Antibody Fv design against a TfoX-like protein

The target was a TfoX-like protein from Gammaproteobacteria: MTDHRLIDLPNIGAYSAHELERVDIVTAHDLRQLGAVQAFHRVWFHAERKPTENLLWALAGALDGRHWKSYDYHEKQALLNALEAHRKAQTLHDELQA

The starting Fv, numbered sequentially along each chain: VH: EVQLVESGGGLVQPGKSLKLSCEASGFTFSNSSMHWVRQAPGRGLESVAYIFGLSGSSKYADAVKGRFTVSRDNAKNLLFLQMNILKSEDTAMYYCARLSGLHSYWGQGTMVTVSS VL: DIQMTQSPSSLPASLGDRVTINCQASQDINRYLNWYQQKPGKAPKLLIYYADRLADGVPSRFSGSGSGRDSSFTISSLESEDIGSYYCQQLTSGLKTFGPGTKLEIK

A model of the two together, with the target as the first chain:
């Protein structure tokens, strides 16, 4: 089964697709499997130049099928809260592996 | 495989209420925004409601605002549409849908008939 | 709500014809527009996404174009299985509105 490229998704241009590919998020399927929050965190963690939250909205919109500027305050807060929860869970996981 | 199965349709009198359900499987429901779309007999498709995947944020078509409420139970993979103060104009096939930019998944629909 | 219009509302055509359906939005929707086919008694099927991209398993005779407020959908050579209704849909926000539809029939 051939999966769609990241550039084939809405909200995702060449620059964002390249940033994602650099962290092994290569296809639309890869992005869907991770979800927007985990994908954003991976890019952020490994980037020399940290992405803005606009990338988080863009990734969410690519999966949700809506323009990234269309998210309201409460939806953005839900995404940010999920990002924080992911960071806390990752830190706890790393500590338990140590 | 993605599956969406609607239930709860039927014949109901004007002014009464009905609650539709949709059971989802084959994808991460809690990360997915969901939609209700209806189609009156012989008519076109009409978006009814949208609910965001991570919170209870929802949007409604003008024709149903104040009468319909979309909700979800992420633990049970269930989407709901509470329809109050039903009118004959609400007679339609109601589809549960997951509408992303690249994919769309639809149930088979559940028929709602509002008649005196 | 963003209003969507489609033309024509009914389209009689012969097998082998090139068929074009137009869609207009009440405001700029960029390329956030999908095209669906619906056969009688069935749920809609996605054909084109993001204005001009072909969905999985969709034959190459289907295509889309446009941006902003104006978009079009084309079948390059009509086949008998293409009979049905066609809808455009805007996707700029959460509530995704459809055009009124075009019924494609054999002439």
């Amino acid at each position: 089964m051939t999966d769609h490229r990241l550039i084939d998704l809405p909200n995702i241009g060449a620059y964002s697709a390249h940033e994602l590919e650099r962290v092994d998020i290569v296809t639309a399927h890869d992005l869907r499997q991770l979800g927007a929050v985990q994908a954003f965190h991976r890019v952020w963690f490994h980037a020399e130049r940290k992405p803005t939250e606009n990338l988080l909205w863009a990734l969410a919109g690519a999966l949700d099928g809506r323009h990234w500027k269309s998210y309201d305050y409460h939806e953005k807060q839900a995404l940010l809260n999920a990002l924080e929860a992911h960071r806390k869970a990752q830190t706890l996981h790393d500590e338990l592996q140590a | 495989e993605v599956q969406l199965v609607e239930s709860g349709g039927g014949l109901v009198q004007p002014g009464k209420s009905l609650k539709l359900s949709c059971e989802a499987s084959g994808f991460t429901f809690s990360n997915s925004s969901m939609h209700w779309v209806r189609q009156a007999p012989g008519r076109g498709l009409e978006s009814v409601a949208y609910i965001f995947g991570l919170s209870g944020s929802s949007k409604y078509a003008d024709a149903v605002k104040g009468r319909f409420t979309v909700s979800r139970d992420n633990a049970k993979n269930l989407l709901f549409l509470q329809m109050n103060i039903l009118k004959s104009e609400d007679t339609a096939m109601y589809y549960c849908a997951r509408l992303s930019g690249l994919h769309s998944y639809w149930g088979q629909g559940t028929m709602v008939t509002v008649s005196s | 709500d963003i209003q969507m219009t489609q033309s024509p509302s009914s389209l009689p055509a012969s097998l082998g014809d090139r068929v074009t359906i137009n869609c207009q939005a009440s405001q700029d929707i960029n390329r956030y527009l999908n095209w669906y086919q619906q056969k009688p008694g069935k749920a809609p099927k996605l054909l084109i996404y993001y204005a001009d991209r072909l969905a999985d398993g969709v034959p190459s005779r289907f295509s889309g174009s446009g941006s902003g407020r104006d978009s079009s959908f084309t079948i390059s050579s009509l086949e008998s299985e293409d009979i049905g209704s066609y809808y455009c849909q805007q996707l700029t926000s959460g509530l995704k509105t459809f055009g009124p539809g075009t019924k494609l029939e054999i002439k």

All structures and outcomes here came from computational prediction, not from measurement.

The first mutant changed the starting template by S to R at VH position 33 and L to F at VH position 102. VH S33 had hydrogen-bonded to target D64, and VH L102 had rested against target H4 and L9. With these mutations, predicted affinity fell sharply. No reliable binding mode emerged, so contacts could not explain the drop, though either larger side chain may have crowded the interface.

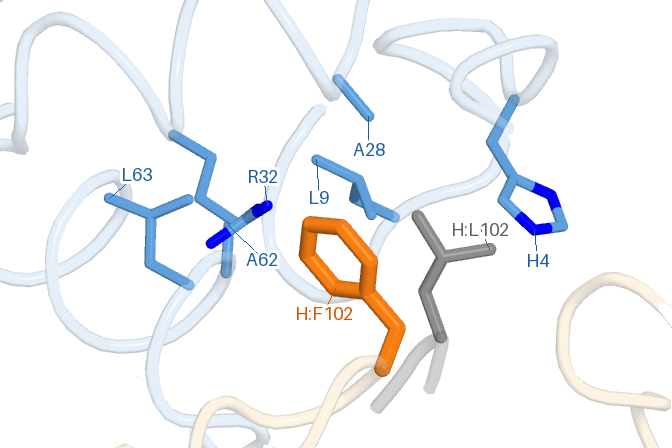
L to F at VH position 102 near target H4, L9 and R32, with the old side chain gray, the new one orange and target residues blue. Each close-up shows one of several predicted models, with close polar atoms joined by dashes; the text follows the consensus of the predictions, so the two can differ.

Next came S to V at VH position 33, the D64 partner in CDR-H1, and L to Q at VL position 54, which had grazed target H4. The modelled effect on binding: probable impairment. VH V33 lay against D64 without a hydrogen bond, and VL Q54 made no lasting contact. VH Y50 also lost its bond to D64, and VH L54 left target A78 and L79, so the cost may have been spread across neighbors.

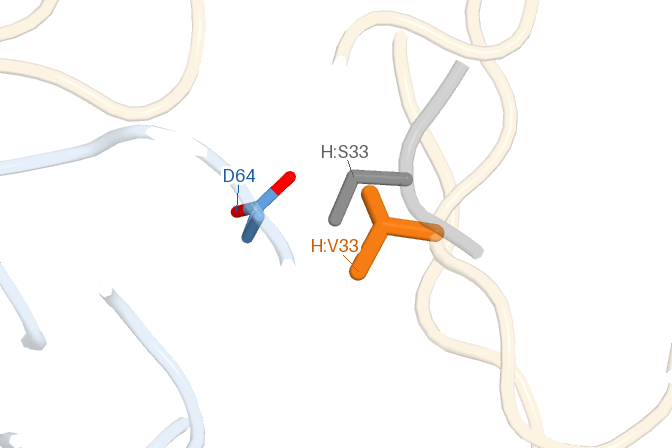
S to V at VH position 33, beside target D64.

Another mutant paired H to D at VH position 103 with Y to H at VL position 32. The histidine had skimmed target R32, while the tyrosine had covered target P10, N11 and H67 and hydrogen-bonded to N11. The pair was worth a look because it hardly moved predicted binding. VH D103 formed a salt bridge with R32, but the smaller VL H32 kept only H67, so gain and loss may have cancelled.

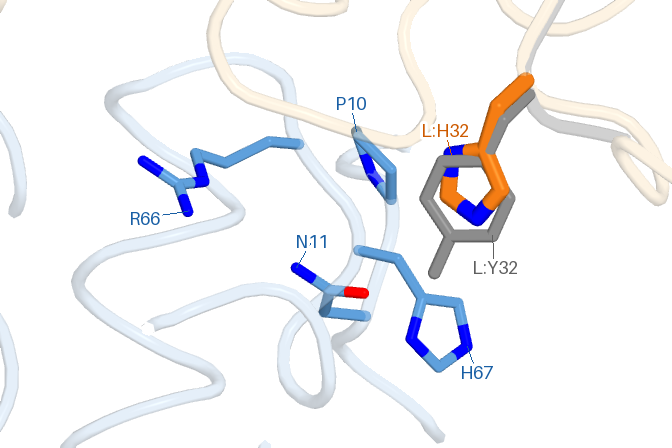
Y to H at VL position 32, with target P10, N11, R66 and H67.

The same VL position 32 then went from Y to F, alongside F to Q at VH position 52, whose ring had touched target Y71, E75 and L79. Per the model, these mutations probably enhanced recognition, and the mutant became the template. VL F32 gave up the N11 bond but spread over target P10, G65, R66 and H67. VH Q52 kept only E75, an acidic neighbor that may suit an amide better than a ring. Neither mutation could be credited alone.

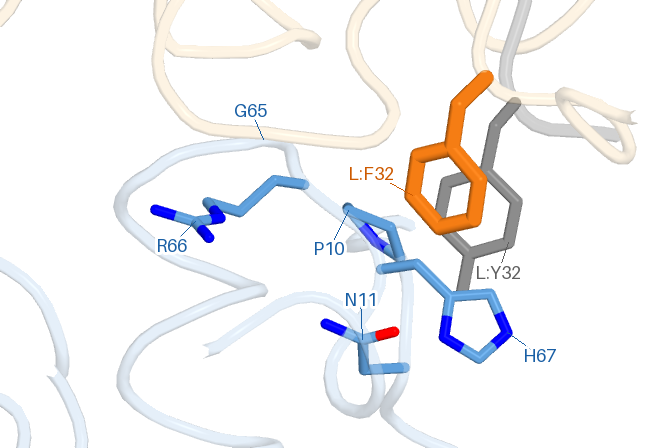
Y to F at VL position 32, with target P10, N11 and G65 to H67.

The template was next modified through S to E at VH position 100 and L to S at VL position 91. The serine had shared a backbone hydrogen bond with target G65, and the leucine had brushed G65 to H67. Predicted affinity rose, and both mutations were carried forward. VH E100 made a salt bridge with target R32, while VL S91 hydrogen-bonded to the G65 backbone. The pair plausibly matched a positive charge while keeping a polar partner for the loop.

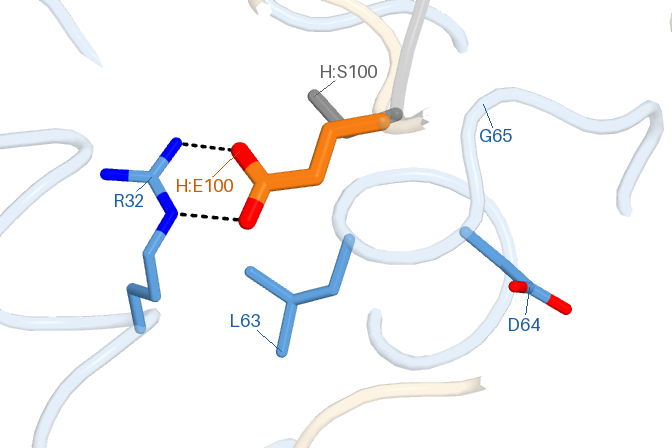
S to E at VH position 100, with target R32 and L63 to G65.

Y to K at VH position 50 was combined with G to E at VH position 101. The tyrosine had hydrogen-bonded to target D64 and R66, and the glycine had lain lightly against P10 and A62 to G65. The modelled effect: probable severe impairment. VH K50 bridged to target E75 but sat near the like-charged R66. VH E101 pushed in among target L9, P10, N11 and A62. Despite its new hydrogen bonds, burying an acid in so tight a spot was likely costly.

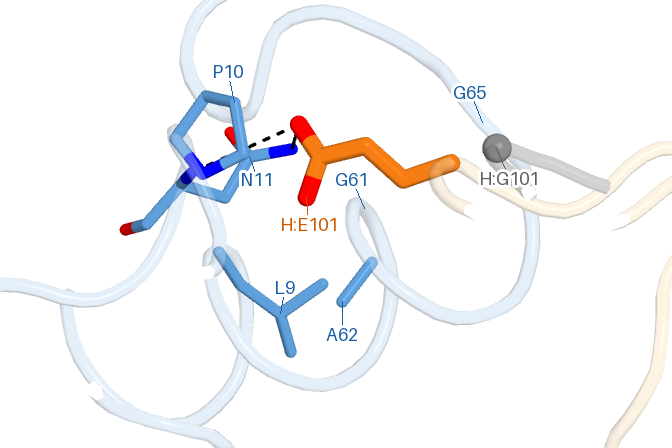
G to E at VH position 101, among target L9 to N11, G61, A62 and G65.

The following mutant carried Y to L at VH position 50, the partner of D64 and R66, and Y to F at VL position 50, which had leaned on target P10. It was notable for impairing predicted binding. VL F50 still met P10, whereas VH L50 had no stable contact. The lost VH hydrogen bonds were the likelier cause, although the mutations were not separated.

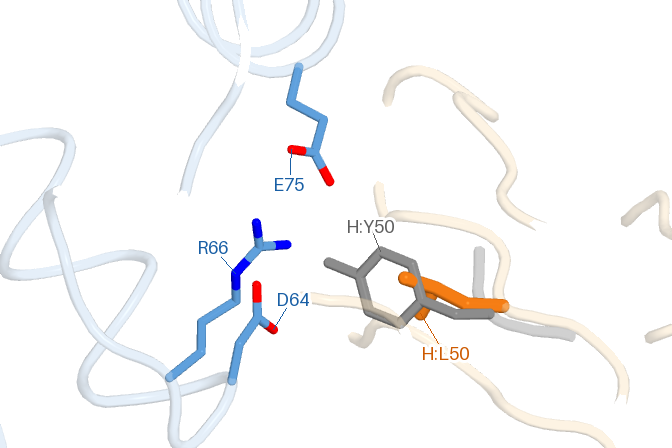
Y to L at VH position 50, with target D64, R66 and E75.

L to F at VH position 54 came with F to L at VL position 32. The leucine had touched target V37 and A82, and the phenylalanine P10 and G65 to H67. Per the model, recognition probably stayed intact, and the template was unchanged. VH F54 retained A82 and VL L32 lost only G65, suggesting that both sites accepted either hydrophobic shape.

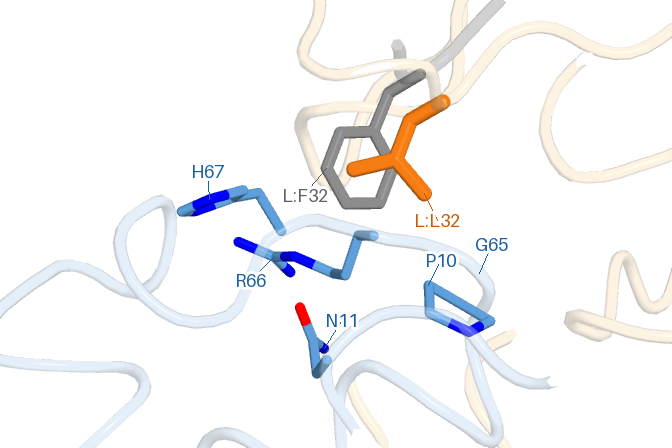
F to L at VL position 32, with target P10, N11 and G65 to H67.

Two further mutations were K to R at VH position 59, which had a salt bridge to target D72, and Y to T at VL position 49, a framework residue at the edge of target H4 and D8. Predicted affinity fell. VH R59 bridged to both D72 and E75, but VL T49 lost touch with the target, VH N31 lost its contacts, and VH Y50 its D64 bond. Those losses apparently outweighed the added charge pairing.

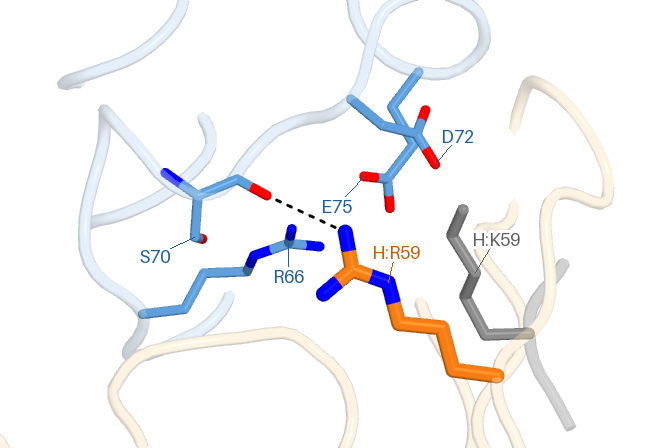
K to R at VH position 59, with target R66, S70, D72 and E75.

L to Y at VH position 102, the contact for target H4 and L9, was tested with T to N at VL position 92, whose backbone had bonded to target H67 and S70. The modelled effect: probably a wash. VH Y102 extended to target A28 and hydrogen-bonded to R32, while VL N92 bonded to H67 but not S70. This tolerance of a ring hinted that VH R33, rather than VH F102, had upset the first mutant.

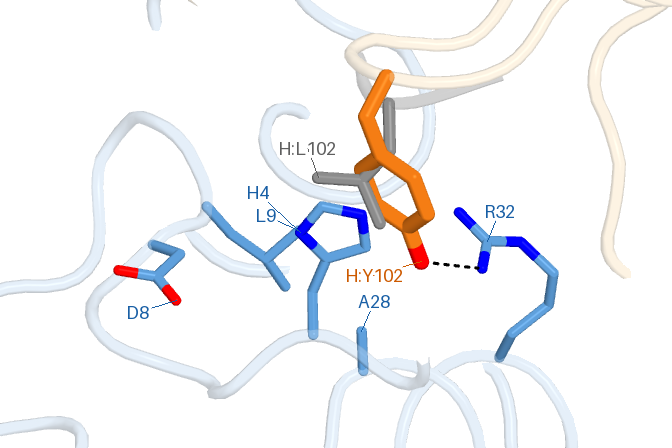
L to Y at VH position 102, with target H4, D8, L9, A28 and R32.

L to F at VH position 54, beside target V37 and A82, returned with N to Q at VH position 31, which had bonded to the target Q33 backbone and touched G35. The combination merited attention because it improved predicted binding, and it became the template. VH F54 now reached target L79 as well, while VH Q31 made only glancing contact. In CDR-H3, VH G101 gained a backbone bond to target L63, and VH H103 and Y105 engaged R32. Fuller hydrophobic coverage may have helped, but VH F54 had brought no gain with its earlier partner.

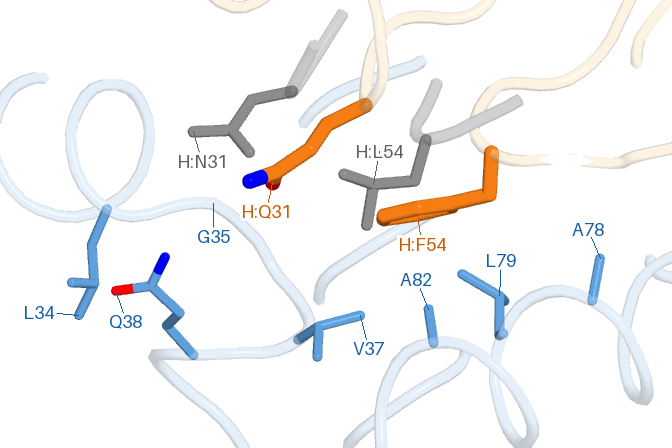
L to F at VH position 54 and N to Q at VH position 31, with target G35, V37, L79 and A82.

S to P at VH position 33, still bonded to target D64, accompanied S to Q at VL position 93, on the fringe of target R66 and S70. Per the model, recognition was probably unaffected. VH P33 nestled against D64, and VL Q93 remained peripheral. The serine's hydrogen bond thus seemed dispensable here.

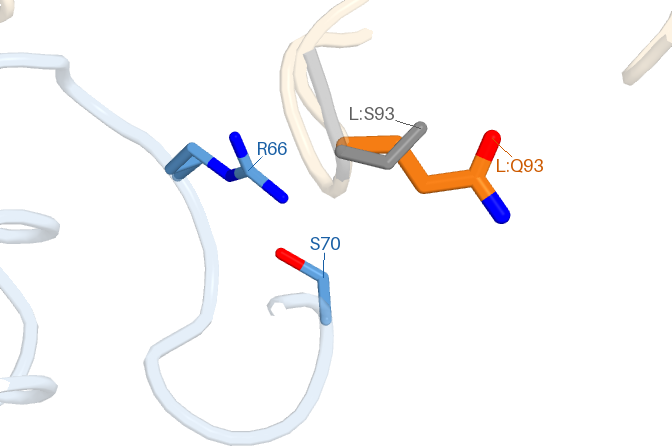
S to Q at VL position 93, near target R66 and S70.

The template was then altered by S to D at VH position 33 and Y to D at VH position 50, which had hydrogen-bonded to target D64 and R66, respectively. Predicted affinity held steady. VH D33 bonded to D64 through its backbone despite their like charges, VH D50 made no persistent contact, and VH K59 lost its D72 salt bridge. The contacts did not explain this tolerance, which argued against VH Y50 being essential.

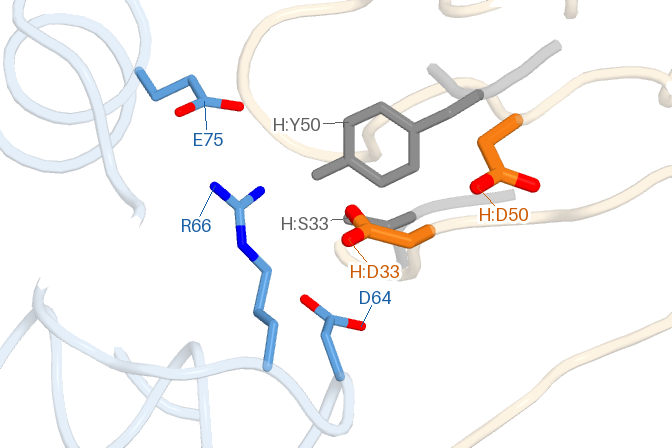
S to D at VH position 33 and Y to D at VH position 50, with target D64, R66 and E75.

G to M at VH position 101 was paired with G to E at VL position 94. The first glycine had a backbone bond to target L63, and the second had just reached R66. The modelled effect: probable severe impairment. VH M101 wedged between target L9 to N11 and A62, G65 and R66, and contacts shifted elsewhere along VH. VL E94 landed near the acidic target D72 and E75. Repulsion may have contributed, but a second large drop involving VH position 101 suggested a lack of room.

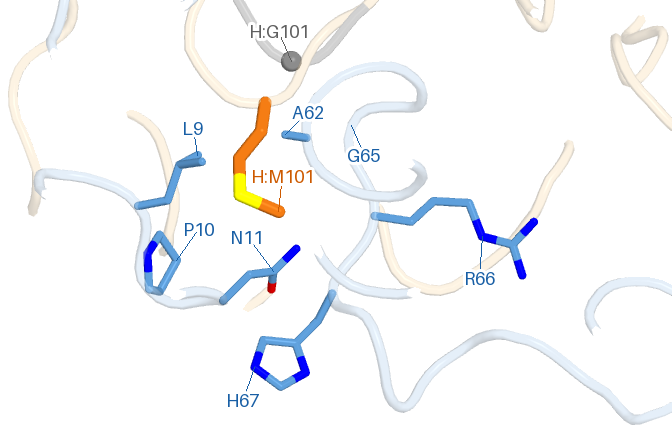
G to M at VH position 101, among target L9 to N11, A62 and G65 to H67.

Y to S at VH position 105, which had hydrogen-bonded to target R32, came with F to Y at VL position 32, which had covered P10 and G65 to H67. The interest here was that predicted binding barely moved, leaving the template in place. VH S105 lost R32, while VL Y32 regained the N11 bond and released G65. Either the effects offset each other or neither mattered much.

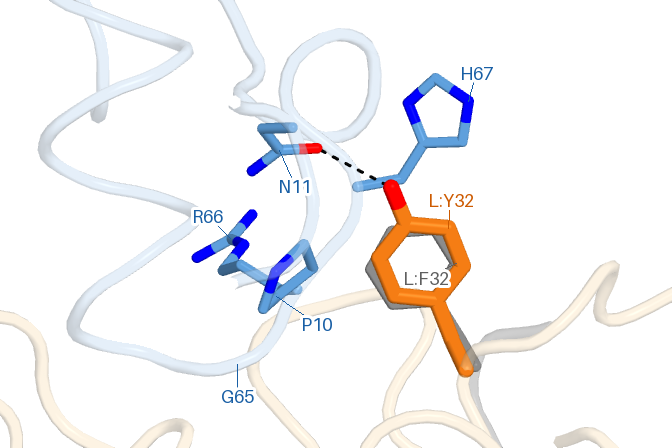
F to Y at VL position 32, with target P10, N11 and G65 to H67.

The best design, predicted to bind far better than the start, carried VH Q31, Q52, F54 and E100 with VL F32 and S91: VH: EVQLVESGGGLVQPGKSLKLSCEASGFTFSQSSMHWVRQAPGRGLESVAYIQGFSGSSKYADAVKGRFTVSRDNAKNLLFLQMNILKSEDTAMYYCARLEGLHSYWGQGTMVTVSS VL: DIQMTQSPSSLPASLGDRVTINCQASQDINRFLNWYQQKPGKAPKLLIYYADRLADGVPSRFSGSGSGRDSSFTISSLESEDIGSYYCQQSTSGLKTFGPGTKLEIK

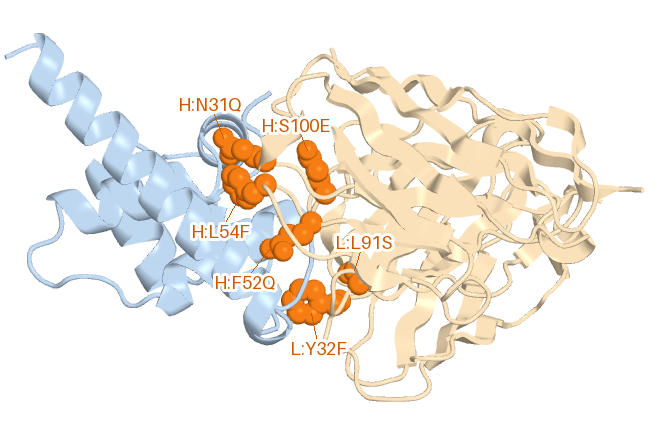
The final complex, with the target pale blue, the binder pale orange and side chains that differ from the start as orange spheres.

The predictions favored an acid at VH position 100 facing target R32, a large hydrophobic residue at VH 54 over V37, L79 and A82, and glutamine at VH 52 beside E75. Along the target's G65 to H67 loop, they favored a small hydrogen-bonding residue at VL 91 and a ring or leucine at VL 32. Because mutations came in pairs, these individual preferences remained inferences.

The favored interface also kept glycine at VH 101 against the L63 backbone, leucine or tyrosine at VH 102 over H4 and L9, and VL Y49 near H4 and D8. VH S33, Y50 and K59 met D64, R66 and D72, with some latitude. The predictions chiefly warned against long side chains at VH 101, and less clearly against arginine or valine at VH 33, lysine or leucine at VH 50, and an acid at VL 94. Extra contacts or salt bridges alone did not ensure better predicted binding.